Substitutions in a minibinder against Symsagittifera roscoffensis neuroglobin

The target was neuroglobin from Symsagittifera roscoffensis.

Target sequence: MATLEAMQVSEEQQSLIMEDVQVLLPNYDDFVEDVLQQFMEENPETFQIFPWADASKTAKEMRSHPRFKSHAKSIGKVISDCLVDLNGVKKHEPKLSSLGAMHTKKKVPTELFGKLGGCILTQVVKRVSEAKWSEEKKEAWLKAYGIITVMVTE

Starting binder sequence: QMSAKELIREVREFIKEFREQPGSEESKYELLRYKAMVYKARRDSKVSEDKRKKLRKLLKKLQELARKILEKQQ

In silico complex, binder last:
Amino acid sequence: MATLEAMQVSEEQQSLIMEDVQVLLPNYDDFVEDVLQQFMEENPETFQIFPWADASKTAKEMRSHPRFKSHAKSIGKVISDCLVDLNGVKKHEPKLSSLGAMHTKKKVPTELFGKLGGCILTQVVKRVSEAKWSEEKKEAWLKAYGIITVMVTE
Amino acid sequence: QMSAKELIREVREFIKEFREQPGSEESKYELLRYKAMVYKARRDSKVSEDKRKKLRKLLKKLQELARKILEKQQ
């Protein structure tokens, strides 16, 4: 099992991630909503896990629901808080447990966090175009998401 | 497209404003934007070594401010 210390993001990896973040920021709320919509579409059990989700509706239909939007904002806040200082999350979890959506995330099965990471990666690739995507960028983002996951699950 | 000189000036002003009013959600996204621009400018071979040194110093300051954002959210 990886520790936060073993999951250091190099200066080159941070540079690659920040290049993509610059592309994400102008429409950041849409990016996170696309992530959540894809996550629910690919993992129907999320409609039972999220108490606000209405199983009689599609994930796309849920997108206009206020609770969908607030949950997406919570996810987005956790992502952006981690991105602002990826290597600074070496502190003990009590300080980071007050970051937005962490309490909600502790009730989500661990395997679903892996699926959420895949959705994040897919939506990043869509926005930065496949022509600019690389194995090095994929590795950098996977490490960043690994750090995010450790922070919300322990 | 912003020059390295303009970027240095804007980042310095942002740091000054942040110290006066830290921890806003808007300042977090501006910090991310400036951090991304500084990383890009550091890699640009057309940027003078003098400006690269200034950008490295500014990046360290931005990283220190980022830690303050995370501490204030407790």

All structures and effects described here are a structural model's predictions, plausible but never verified by measurement.

1. Adding L32M/K35M/Q63A to the starting binder was predicted to make binding much weaker. Binder L32 had rested against target M18, L25, L83 and V84, while binder K35 had hydrogen-bonded to the backbone of target V84. Binder Q63 had only grazed the surface. The variant could not be placed reliably. Methionine cannot donate lysine's hydrogen bond, which may have contributed, but the three substitutions were not separated. The starting design remained the baseline.

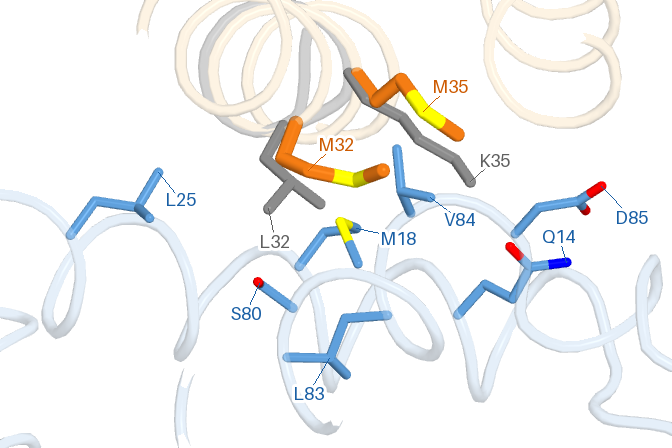
L32M/K35M overlaid on the earlier pose, with old side chains in gray, new ones in orange, and target residues including M18, L25 and V84 in blue. Throughout, dashed lines are the polar contacts of just the one model drawn; the text follows the consensus of the predictions, so the two can differ.

2. In silico, the K35E/L70V variant's affinity fell far below the baseline, and its binding mode was uncertain. Glutamate at binder position 35 could not donate a hydrogen bond to the target V84 backbone, and it reversed the charge as well. Valine shortened binder L70, which had lain against target D81 and V84. At this stage either could have been responsible, and neither was kept.

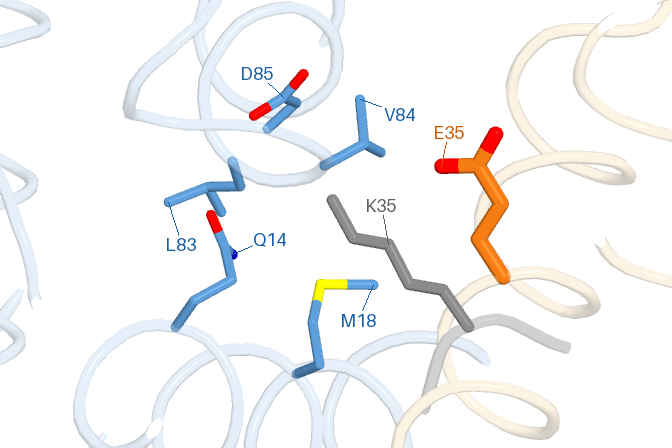
K35E with target Q14, M18, V84 and D85.

3. When R42Q/L70F was introduced, what we saw was looser predicted binding. Binder R42 had formed a salt bridge with target E11, whereas glutamine found no lasting partner. Binder F70 still touched target D81 but traded target V84 for H92 and L96. The new aromatic contacts apparently did not make up for what was lost, and the baseline stood.

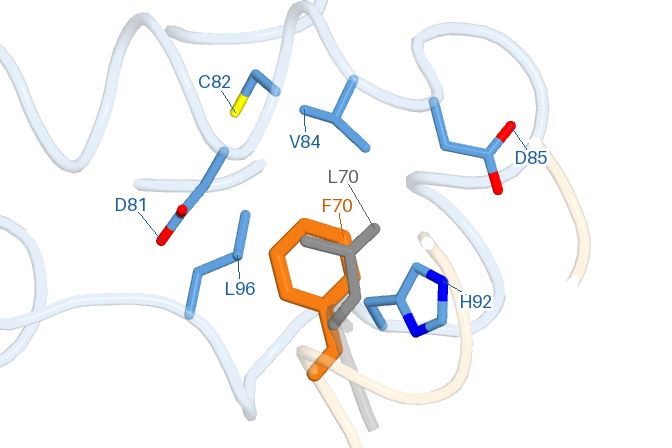
L70F with target D81, V84, H92 and L96.

4. Adding E71K/Q73L was expected to make binding tighter. Binder position 71 had no stable target contact before or after, and L73 gave up glutamine's hydrogen bonds to target K77 and D81. The gains appeared elsewhere: binder Y29 hydrogen-bonded to target S80, and binder E25 formed a salt bridge with target K77, although it also approached the like-charged D81. The benefit may therefore have been indirect. This variant became the baseline.

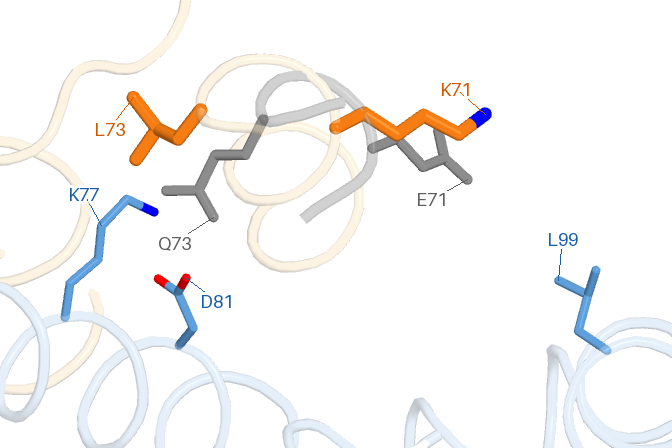
E71K/Q73L with target K77, D81 and L99.

5. The K28S/R67Y variant's computed affinity declined sharply relative to the new baseline. Binder K28 had formed a salt bridge with target D81, hydrogen-bonded to S80 and leaned on V84. Serine hydrogen-bonded to target S80 and D81 but lacked the charge and reach, while binder Y67 only brushed target H92. The salt bridge and hydrogen bond gained in step 4 also vanished. Poorer charge pairing was a plausible cause, and the variant was dropped.

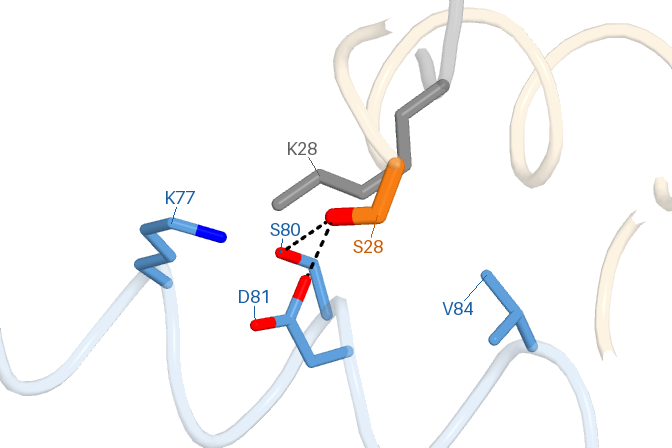
K28S with target K77, S80, D81 and V84.

6. With E25Q/L59M introduced, the model showed looser binding. Neutralizing binder E25 removed its unfavorable approach to target D81, but also its salt bridge with K77. Binder Y29 lost its hold on target Y28 and S80 too. Binder position 59 had hardly touched the target to begin with, so those losses seemed the likelier explanation. The baseline was unchanged.

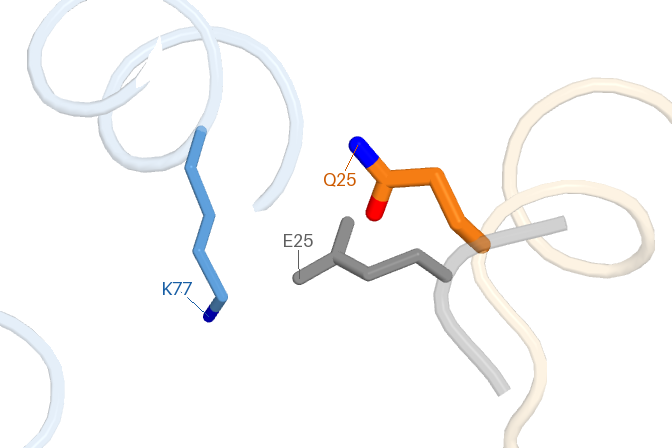
E25Q with target K77.

7. Adding L32R/A36L was predicted to weaken binding greatly, and no dependable complex emerged. Binder L32 had occupied the hydrophobic patch formed by target M18, L25, L83 and V84, where burying a charge would probably be costly. Binder A36 had sat close against target M18 and Q22, perhaps leaving no room for leucine. Both substitutions were discarded.

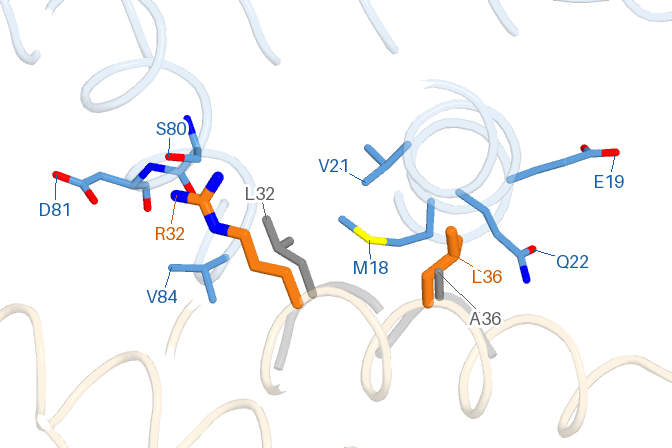
L32R/A36L overlaid on the earlier pose, with target M18, V21, Q22 and V84.

8. In silico, the R43N/A66W/L70V variant's affinity dropped far below the baseline, with no trustworthy placement on the target. Binder R43 had hydrogen-bonded to target S15, and binder A66 and L70 had both touched target V84. Asparagine may have been too short and tryptophan too bulky, though their effects could not be disentangled. Nothing was carried forward.

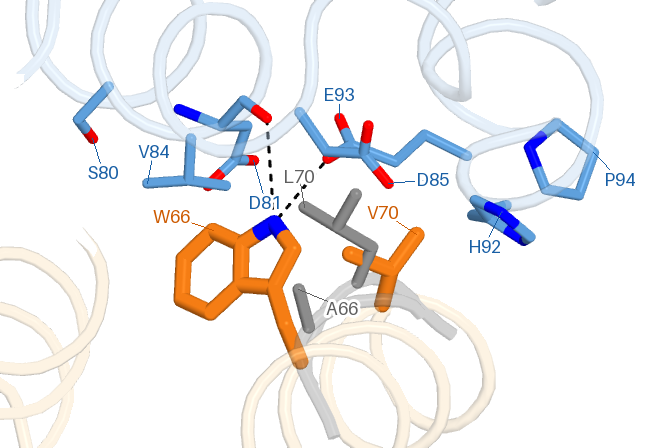
A66W/L70V with target D81, V84, D85 and H92.

9. When Y29M/E64P/L70V was introduced, what we saw was tighter predicted binding. Binder M29 kept tyrosine's packing against target Y28 and S80 without its hydrogen bond, and binder V70 retained target D81 but lost V84. Binder P64 made no lasting target contact, although proline can bend a helix. Elsewhere, binder L32 reached target V21, binder R33 met target L25, and binder R43 formed a salt bridge with target E12. These gains may have outweighed losing the bridge between binder E25 and target K77. All three substitutions entered the baseline, suggesting that L70V had not been the main problem in steps 2 and 8.

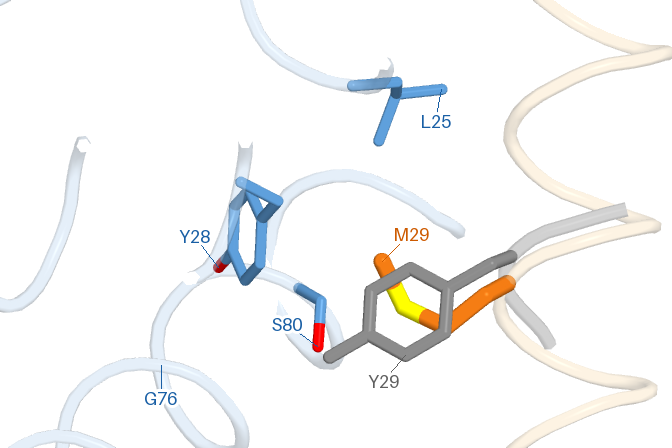
Y29M with target L25, Y28 and S80.

10. Adding K35N/R43N was expected to make binding much weaker. Binder K35 had reached the backbone of target V84, and binder R43 had paired with target E12. Asparagine can donate hydrogen bonds, but it is short and neutral, so it probably could not do either job. The model settled on no clear arrangement, and the baseline stood.

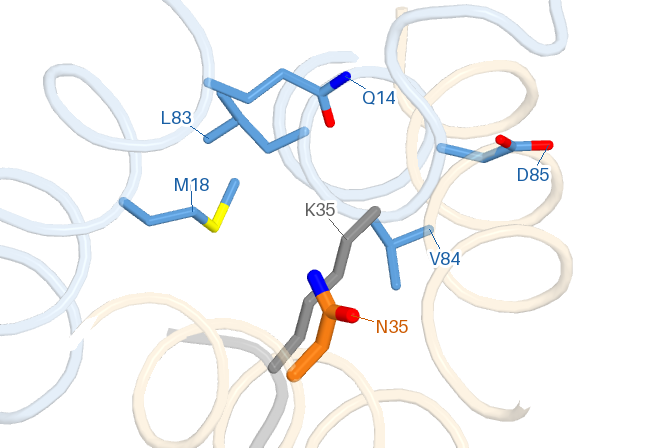
K35N overlaid on the earlier pose, with target Q14, M18 and V84.

11. The M29I/M37L variant's modelled affinity declined steeply from the baseline. Binder I29 lost methionine's contacts with target Y28 and S80, while binder L37 lost only a glancing touch on target Q22. Binder R33 also left target L25, and binder Y39 lost its hydrogen bond to target Q14. Isoleucine branches near the backbone and may have lacked methionine's flexible reach. The pair was not kept.

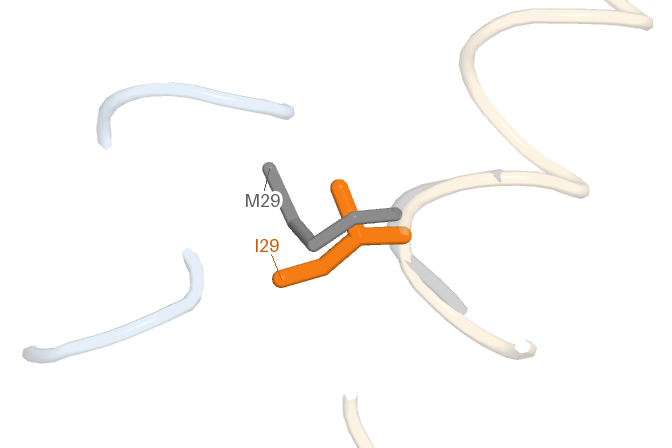
M29I with the old binder overlaid on the new pose and no target residue near enough to be drawn.

12. With K35R/A66R introduced, the prediction was for far looser binding. Binder R35 kept the hydrogen bond to the target V84 backbone. Binder R66 kept alanine's contacts with target V84 and D85, adding packing on V89, a hydrogen bond to the D81 backbone and a salt bridge with E93. Binder V70 did lose target D81, but the contacts did not explain so large a decline. The baseline was retained.

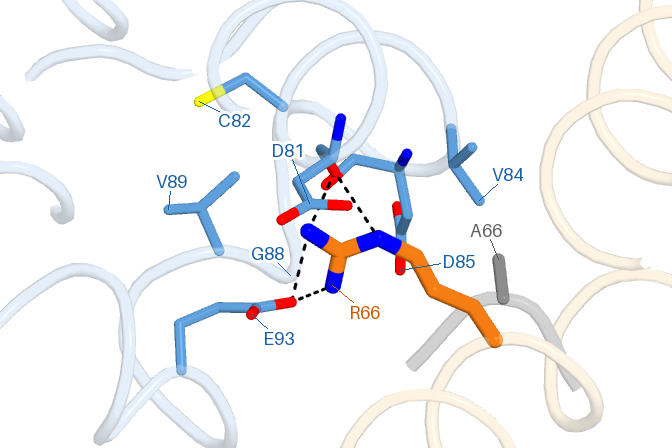
A66R with target D81, V84, D85, V89 and E93.

13. Adding K35Y/K71R was predicted to make binding much weaker, and the variant's position on the target was unresolved. K71R preserved the charge of a binder residue that had only skimmed target E93. K35Y was the stronger suspect, since it put a rigid ring where a flexible lysine had reached the target V84 backbone. Neither was adopted.

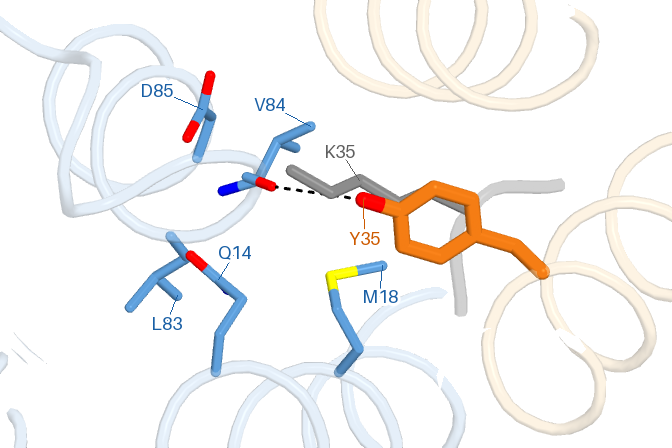
K35Y with target Q14, M18, L83 and V84.

14. In silico, the R42V/R67H variant's affinity improved over the baseline. Binder V42 gave up arginine's salt bridge with target E11 and hydrogen bond to S15. Binder H67, however, hydrogen-bonded to target D85 and rested against K91, where arginine had made only marginal contacts. Binder K35 also gained a hydrogen bond to target Q14 and packing on M18, and binder K28 regained target V84. The bridge to E11 thus appeared dispensable in this setting, and both substitutions joined the baseline.

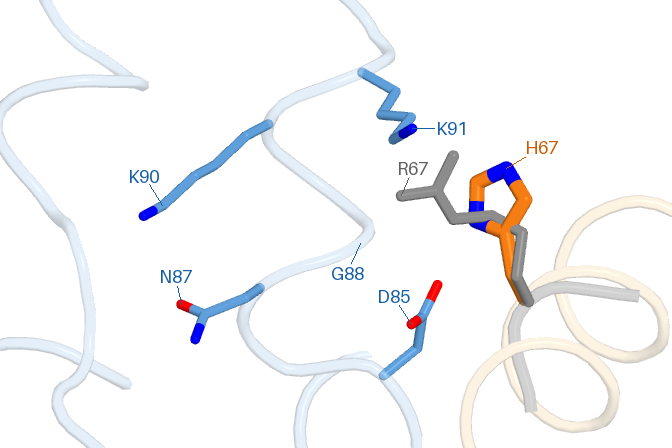
R67H with target D85, G88 and K91.

15. When K28R/A36M was introduced, what we saw was much looser computed binding and no reliable complex. Arginine kept the charge of binder K28, but its broader tip may not have fitted among target S80, D81 and V84. Alternatively, enlarging binder A36 may have crowded target M18 and Q22, as suspected in step 7. The variant was set aside.

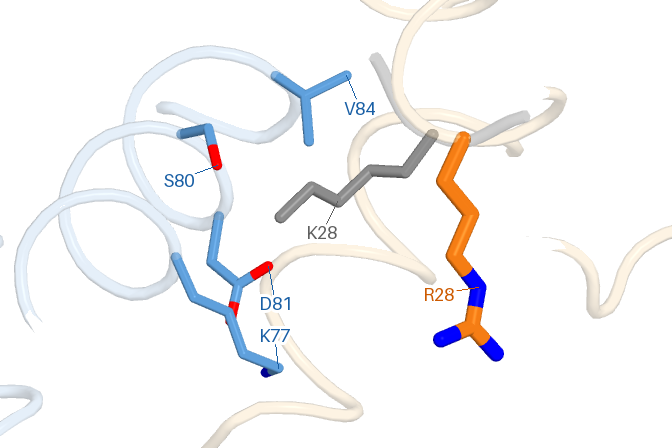
K28R overlaid on the earlier pose, with target K77, S80, D81 and V84.

16. Adding M29R/Y39N/A66K was expected to weaken binding severely. Binder Y39 had hydrogen-bonded to target E11 and Q14 while lying across Q14, S15 and M18, a span asparagine was unlikely to cover. The other substitutions put charges where binder M29 had met target Y28 and binder A66 had met target V84. With no credible structure, the loss could not be apportioned, and the baseline stayed.

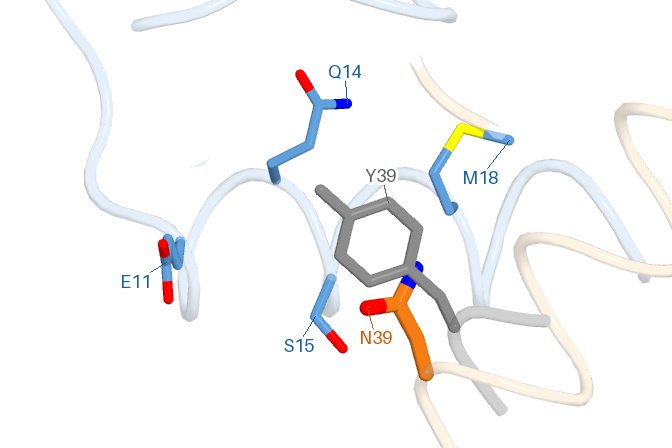
Y39N with target E11, Q14, S15 and M18.

17. The L32V/K40Q/A66Q variant's predicted affinity fell far below the baseline, and its placement was again uncertain. Valine was hydrophobic but perhaps too short to replace binder L32 among target M18, V21, L25, L83 and V84. Binder Q66 added polar bulk where alanine had touched target V84, whereas binder K40 had scarcely reached target Q22. None of the three was retained.

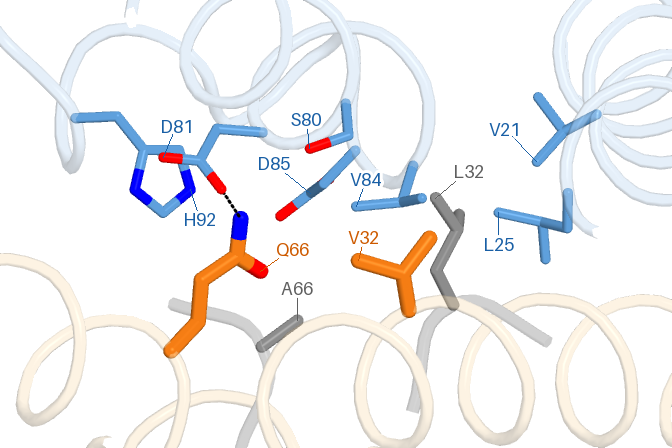
L32V/A66Q with target V21, L25, V84 and D85.

18. With Y39F/R43S/A66V introduced, the model indicated far looser binding and gave no firm binding mode. Phenylalanine lacked the hydroxyl that binder Y39 had offered to target E11 and Q14. Serine could not reproduce the salt bridge from binder R43 to target E12, and valine enlarged binder A66 beside target V84. Any of these could have mattered, and the baseline was kept.

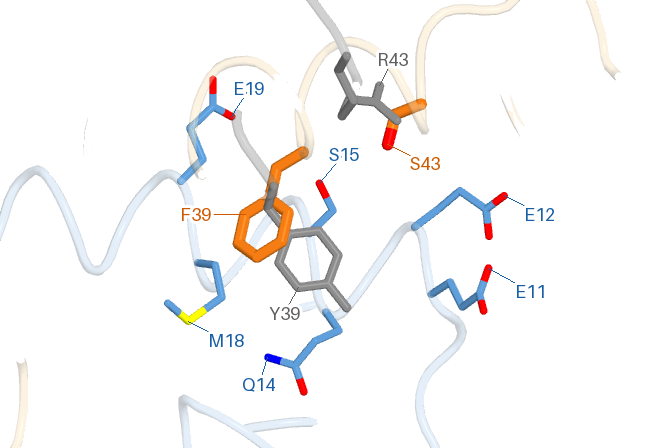
Y39F/R43S with target E11, E12, Q14 and S15.

19. Adding Y39H/R43S was predicted to make binding much weaker. Binder H39 still hydrogen-bonded to target E11 but lost the hydrogen bond to Q14 and the packing on M18. Binder S43 touched target E11 and E12 without a salt bridge. The binder shifted, and its K28 lost contact with target S80, suggesting that the original pair had helped to position the whole helix. This variant was dropped as well.

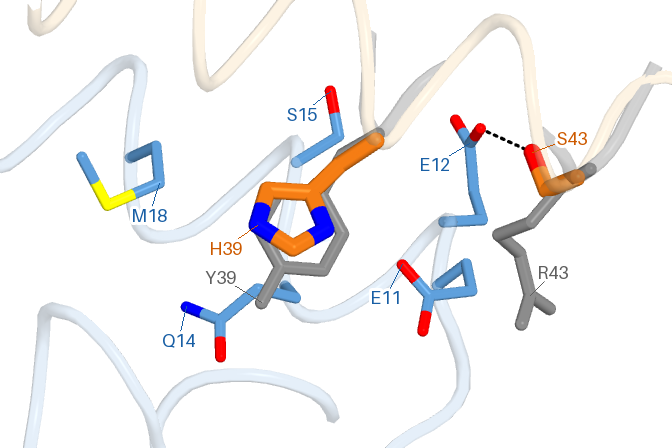
Y39H/R43S with the old binder overlaid on the new pose, beside target E11, E12, Q14, S15 and M18.

The best design overall came from step 14. It carried Y29M/R42V/E64P/R67H/L70V/E71K/Q73L and was predicted to bind far better than the starting design.

Final binder sequence: QMSAKELIREVREFIKEFREQPGSEESKMELLRYKAMVYKAVRDSKVSEDKRKKLRKLLKKLQPLAHKIVKKLQ

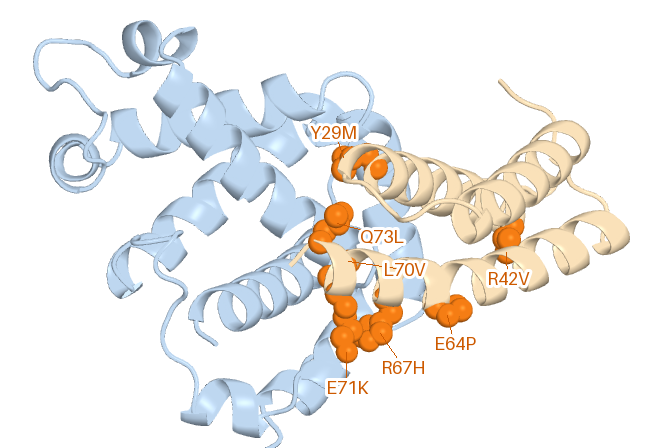
The whole final complex, with the target in pale blue, the binder in pale orange and the side chains that differ from the start as orange spheres.

For this target, the predictions favored a hydrophobic center on the binder's second helix, flanked by polar anchors. At the center, binder L32 met target M18, V21, L25, L83 and V84, supported by binder L31 and R33. Alanine suited binder positions 36 and 66, close against target M18 and V84 respectively, and a flexible methionine at binder position 29 reached target Y28.

The favored anchors were long side chains: binder K28 for target S80 and D81, binder K35 for target Q14 and the V84 backbone, binder Y39 for target E11 and Q14, and binder R43 for target E12 and S15. The edges were more accommodating. Binder H67 suited target D85 and K91, and binder positions 42, 70 and 73 accepted aliphatic residues.

The predictions disfavored variants that replaced binder L32 or those anchors, even conservatively, enlarged binder A36 or A66, or put isoleucine or arginine at binder position 29. Since every step combined substitutions, these preferences were inferred from patterns across variants, and extra contacts alone did not guarantee better predicted binding.